# Design review: a minibinder against a YgaB-like protein

The target was a YgaB-like protein from Heyndrickxia, possibly a single domain of the full protein. Its site was an almost entirely helical surface, where methionine, leucine and aromatic side chains lay among polar and charged ones.

Target sequence: MMEEFNRLVAQQMDTMDRLLFLQSEMERCNEVKSELLKLQEETMAEDILDEIGRMNKELQEIEKVFESQTVELIRVYHSSKICT

Starting binder, 94 residues: GFKETGYKKVEEFAKAKTVEDQRKIADKAVNFLLNAKDPLEAQRILKELIKKALEKIIAEKDPKDKLEIYELIIERAPAEGILIPKTREKLANQ

A model of the two together, with the target as the first chain:
Amino acid sequence: MMEEFNRLVAQQMDTMDRLLFLQSEMERCNEVKSELLKLQEETMAEDILDEIGRMNKELQEIEKVFESQTVELIRVYHSSKICT
Amino acid sequence: GFKETGYKKVEEFAKAKTVEDQRKIADKAVNFLLNAKDPLEAQRILKELIKKALEKIIAEKDPKDKLEIYELIIERAPAEGILIPKTREKLANQ
């Protein structure tokens, strides 16, 4: 019971680390895009925009994993509360 | 500014030793974040707060205390649901 809860929490922490890392990378890429536009480097800014789009899709997929983990954790939490 | 104050609240939560103090700090932090002008930044800070809570759960040895810390996350899940639509609205207006 607690072993499954502990495993799921560790798993969700790893997922949160991936989410936060990807959000930080997207923020950095947006800053680079803004700088390239100021320098009128539109082709390079478009390449960065494409990369941001790919990262956004990945972020959405990881967010779905996080939500699924939360549902499973809530189920195990309720089972743990009943047994204690 | 907003960003600095938000992350300071995350650090206060991380340093809190009792679930009672953690609950008080989490309540104040979430209320602060719900009033944010930039929902993307508020959502990021909320994720950092959740990460700190998960870290405390992993470090906690008492199963009852582990579950009480997790309750803090569950009780504040509606705040994330409020911030997601505001974030999408901001992106739609760009």

Every structure and every effect on binding described here came from computational prediction, and none was measured.

The starting binder met the target with its third and fourth helices. Helix 3 ran along the target's V9, M13, M16 and L20, with salt bridges to D17 and E27. Helix 4 covered the target's M2, F5, L73, I74 and Y77, with a salt bridge to K81. Each design altered the parent, meaning the best binder so far, and its changes were carried forward only if it came out ahead.

## The surface around the target's F5, M13 and Y77

The first design changed Y to Q at position 70 and came out far behind in the prediction. In the parent, this helix 4 tyrosine rested against the target's F5 and L73. With glutamine, the binder could not be placed reliably, so there were no new contacts to compare. A long side chain ending in a polar amide may have been a poor match for those nonpolar neighbours.

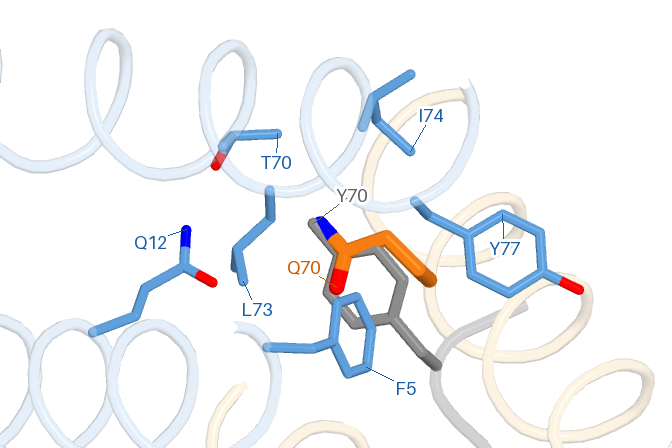
Y to Q at position 70, with the old side chain in gray, the new one in orange, and target residues including F5, L73 and Y77 in blue. These views use one predicted model apiece and draw its polar contacts as dashes; only those that persist from model to model count as bonds in the text.

Changing E to L at position 71 put the design behind the parent. The glutamate, on helix 4, had lain against the target's Y77, hydrogen-bonded to it and formed a salt bridge with K81. Leucine touched the target's I74 instead, and the binder shifted, losing other contacts with the target's F5 and S80. A nonpolar contact apparently did not make up for the polar pairings.

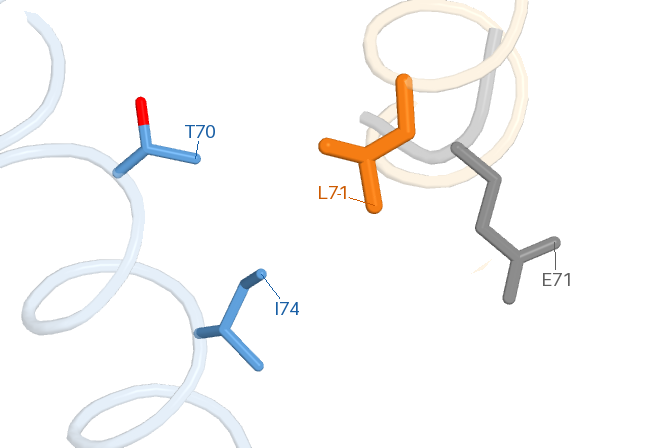
E to L at position 71 near the target's T70 and I74, with the old binder overlaid on the new pose.

A design combining L to I at position 54 with E to H at position 55 fell far behind. On the parent's helix 3, L54 had contacted the target's Q12 and M13, and E55 had also leaned on M13. No dependable arrangement of the new complex emerged. Isoleucine branches close to the backbone and histidine brings a rigid ring, so either could have disturbed the fit, but their effects could not be separated.

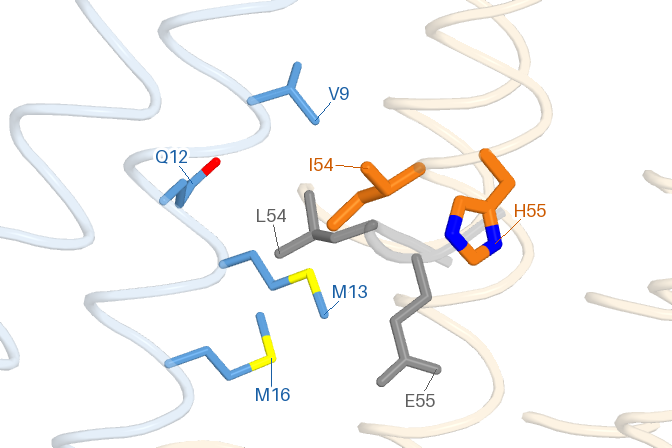
L to I at position 54 and E to H at position 55, beside the target's V9, Q12, M13 and M16.

With P to K at position 63, the binder came out far behind in the prediction. The proline, on helix 4, had touched the target's M2. Lysine kept that contact and added a hydrogen bond to the target's T84, while the binder moved and its L67 left the target's S80. These modest differences did not explain so large a setback.

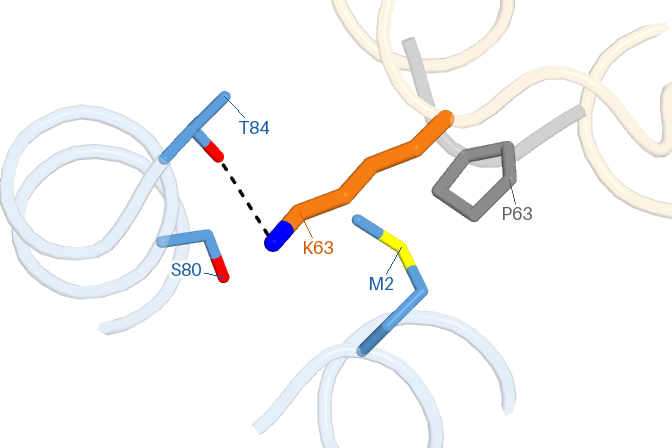
P to K at position 63, with the target's M2, S80 and T84.

The next design paired L to F at position 54 with E to K at position 71, and it trailed the parent. Phenylalanine kept the leucine's contacts with the target's Q12 and M13 and also reached V9. Lysine gave up the target's Y77 and K81 without finding a stable partner. The binder shifted, gaining some contacts along helix 4 but losing its salt bridges to the target's D17 and E27. Neither change could be blamed alone from this design.

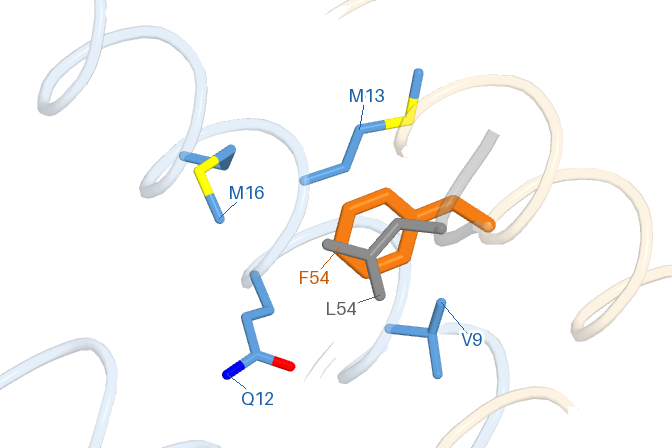
L to F at position 54, among the target's V9, Q12, M13 and M16.

Changing L to W at position 67 left the design level with the parent. The helix 4 leucine had contacted the target's F5, Y77 and S80, and tryptophan retained F5 and Y77. There seemed to be room for a large ring here, though no advantage to it, and leucine stayed.

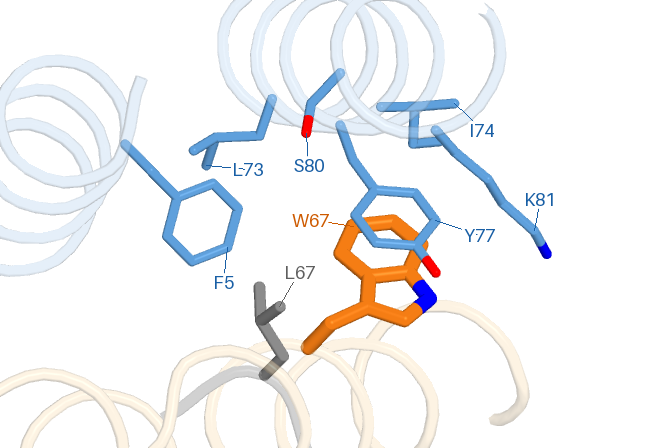
L to W at position 67, with target residues including F5, Y77 and S80.

## Contacts at the target's L20 and N6

A design with K to F at position 47 also came out about even. From helix 3, the lysine had lain across the target's M16 and L20, and phenylalanine extended this to L19. As the binder shifted, its Q43 gained a hydrogen bond to the target's Q23, while its L54 and E55 lost contacts with Q12 and M13, respectively. The gains and losses may have cancelled.

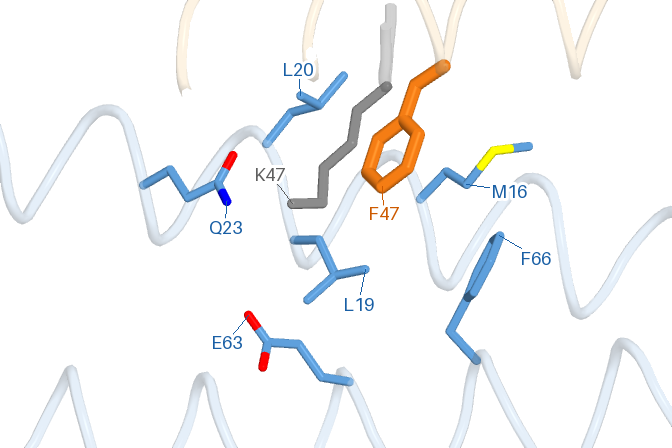
K to F at position 47, near the target's M16, L19 and L20.

The prediction was essentially unmoved by K to Q at position 66. Both side chains, on helix 4, touched the target's M2 and hydrogen-bonded to N6, which suggested that the positive charge was dispensable. The binder's L67 picked up a contact with the target's T84, but the starting binder remained the parent.

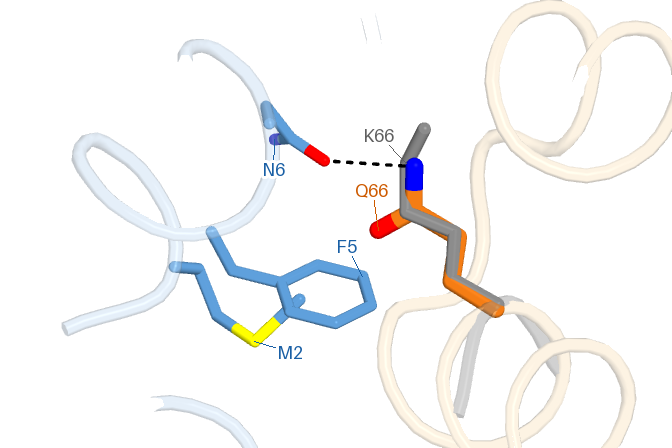
K to Q at position 66, beside the target's M2, F5 and N6.

Changing E to L at position 48 brought the design out ahead in the prediction. This helix 3 position lay against the target's L20 both before and after, and leucine was plausibly a better neighbour for it than a charged carboxylate. Elsewhere, the binder's I57 reached the target's F5, and its L67 reached K81 and T84. This design became the parent.

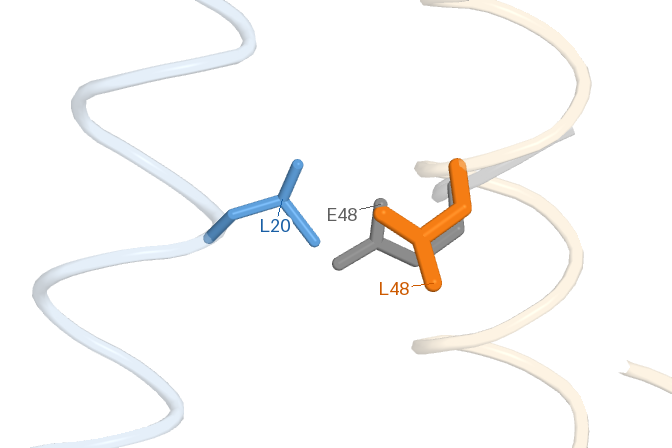
E to L at position 48, next to the target's L20.

Together, L to K at position 48 and Y to M at position 70 left the binder far behind its new parent. Lysine still touched the target's L20, and methionine met F5, L73 and Y77 as the parent's tyrosine had. However, the binder's R44 lost a hydrogen bond to the target's S24, and its L67 lost K81 and T84. Returning a charge to the vicinity of L20 may have hurt, but the methionine could also have contributed.

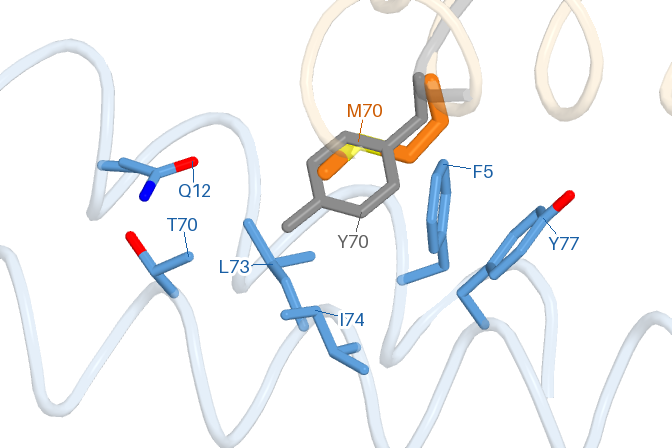
Y to M at position 70, with target residues including F5, L73 and Y77.

## Along helix 4 and the target's F66, Y77 and M26

The design carrying E to F at position 80 came out ahead. The helix 4 glutamate had only grazed the target's F66, whereas phenylalanine packed against it, probably burying nonpolar surface on both rings. The binder's I50 also reached F66, and its Y70 exchanged a contact with the target's Y77 for a hydrogen bond to Q12. The parent now carried both L48 and F80.

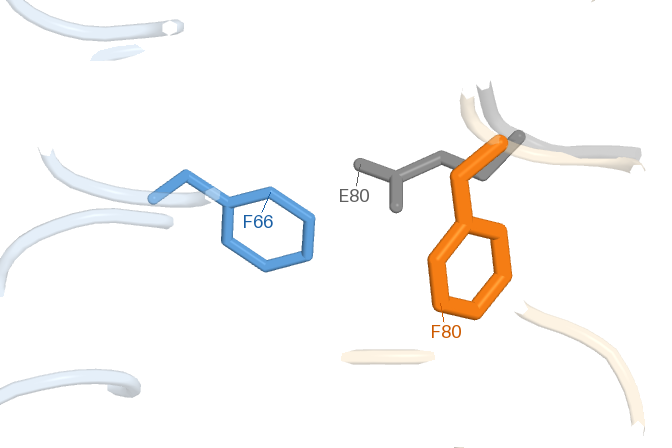
E to F at position 80, beside the target's F66.

Made on its own, E to K at position 71 came out behind in the prediction. Lysine still lay against the target's Y77, but lacked the glutamate's hydrogen bond to it and the salt bridge to K81. Distant contacts with the target's N30, K33 and N56 also disappeared. Losing the polar pairings was a likely cause, as it had been with leucine here.

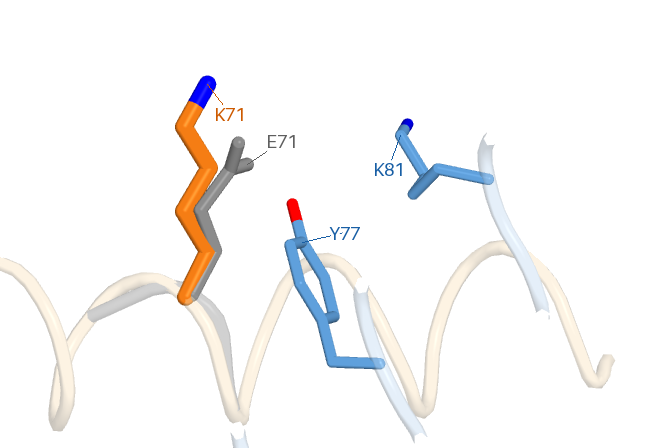
E to K at position 71, with the target's Y77 and K81.

Changing L to V at position 91 set the design behind. Near the end of helix 4, leucine had spanned the target's M26 and E27, while valine reached only M26. The binder also lost the hydrogen bond from its Y70 to the target's Q12 and the contact between its R88 and the target's N56. Valine was probably too short for this spot, and it is also less favourable in a helix.

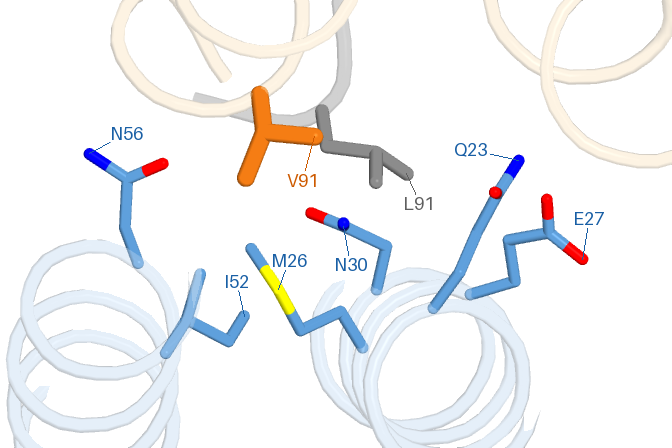
L to V at position 91, with target residues including M26, E27 and N30.

A design joining Q to V at position 43 with A to D at position 92 finished behind the parent. On helix 3, valine merely brushed the target's Q23, as glutamine had. On helix 4, alanine had skimmed the target's N56, and aspartate made no lasting contact. Further away, the binder's I50 lost the target's F66, and its E71 lost Y77. The faint contacts at the changed positions did not explain the result or single out either change.

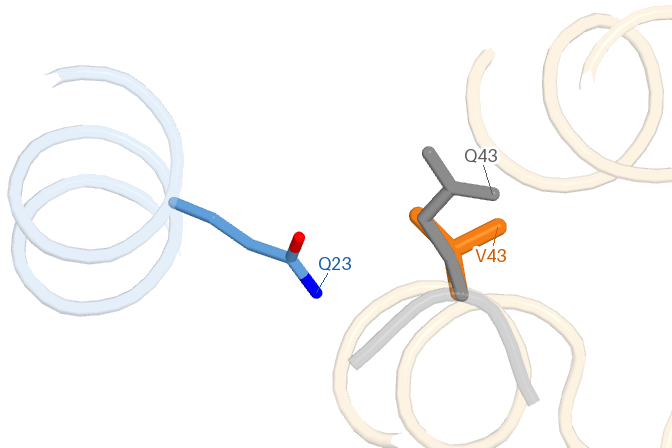
Q to V at position 43, near the target's Q23.

With E to R at position 71, the prediction placed the design behind. Glutamate's interactions with the target's Y77 and K81 gave way to a positive charge close to K81. Repulsion had probably replaced attraction, consistent with glutamate faring better than every substitute tried here.

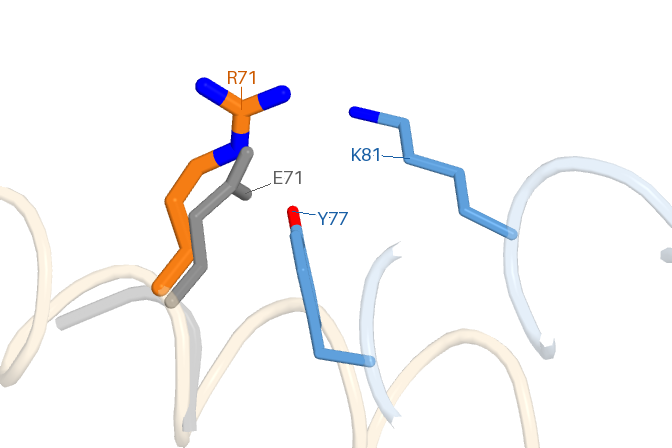
E to R at position 71, beside the target's Y77 and K81.

Combining Y to S at position 70 with P to F at position 78 moved the design ahead. Tyrosine had contacted the target's F5 and L73 and hydrogen-bonded to Q12, whereas serine sat against F5 and Y77. Neither residue at position 78 held a consistent target contact. The binder shifted, bringing its Q43 onto the target's L20 and into a hydrogen bond with Q23, while its R44 lost the salt bridge to E27. The smaller serine may have allowed a different seating, or removing a proline may have reshaped helix 4. Neither change was tested alone, and both were carried forward.

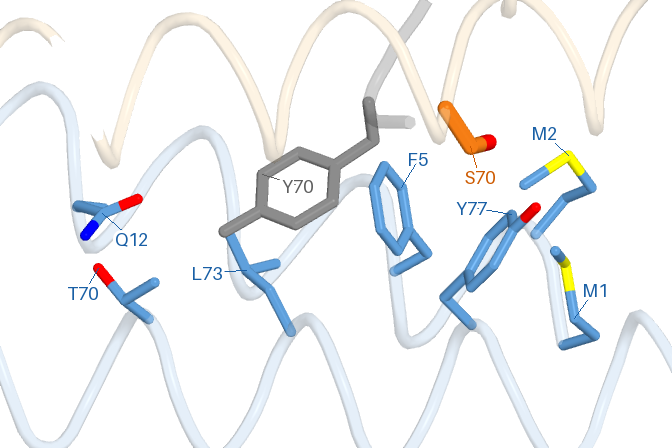
Y to S at position 70, with target residues including F5, Q12, L73 and Y77.

Changing G to Q at position 81 produced a design on a par with the parent. The helix 4 glycine had scarcely reached the target's F66, while glutamine lay against both F66 and E67. The added contact brought no clear predicted benefit, and glycine was retained.

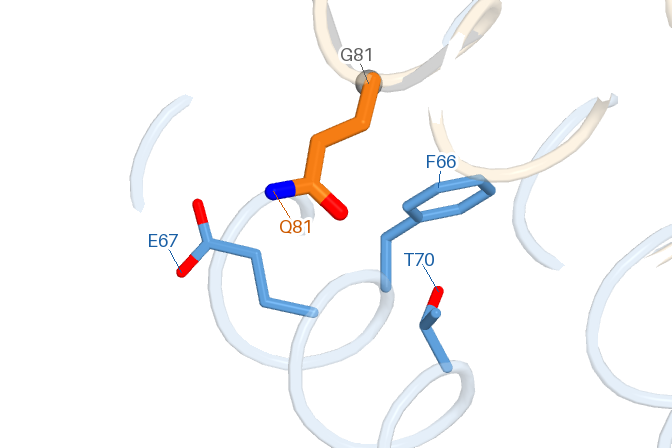
G to Q at position 81, near the target's F66, E67 and T70.

## The whole interface

The best design carried E to L at position 48, Y to S at position 70, P to F at position 78 and E to F at position 80. It came out far ahead of the starting binder in the prediction, and its interface was modelled with confidence.

Final binder: GFKETGYKKVEEFAKAKTVEDQRKIADKAVNFLLNAKDPLEAQRILKLLIKKALEKIIAEKDPKDKLEISELIIERAFAFGILIPKTREKLANQ

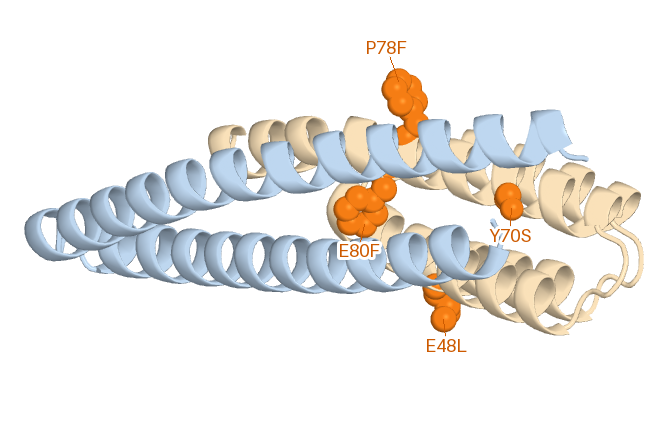
The final complex, with the target in pale blue, the binder in pale orange, and side chains that differ from the start as orange spheres.

## What the target wanted from a binder

The predictions favoured two helices covering the target's nonpolar surface. In the final model, the binder's K47, I50 and K51 gathered around the target's M13, and its L54 and I57 continued toward V9 and F5. The binder's L67, S70, I73 and I74 covered the patch around the target's F5 and Y77. Polar links ran from the binder's Q43, R44, K47 and R88 to the target's Q23, S24, D17 and E63, respectively.

The clearest predicted gains came from replacing glutamates beside nonpolar target residues: leucine at binder position 48 and phenylalanine at 80. The binder's F80 ended up against the target's M16, L20 and F66, although L48 was no longer among the contacts after the binder shifted. The predictions also favoured leucine's reach at position 91 and an acid at 71, though the final E71 retained only its packing against the target's Y77. Position 70 did not require a ring, at least when serine came with F78, and positions 47, 66, 67 and 81 each tolerated the substitute tried.

The predictions argued against leucine or a positive charge at binder position 71, glutamine at 70, lysine at 63 and valine at 91. They also disfavoured I54 with H55, F54 with K71, K48 with M70, and V43 with D92, with those warnings applying to each pair as a whole.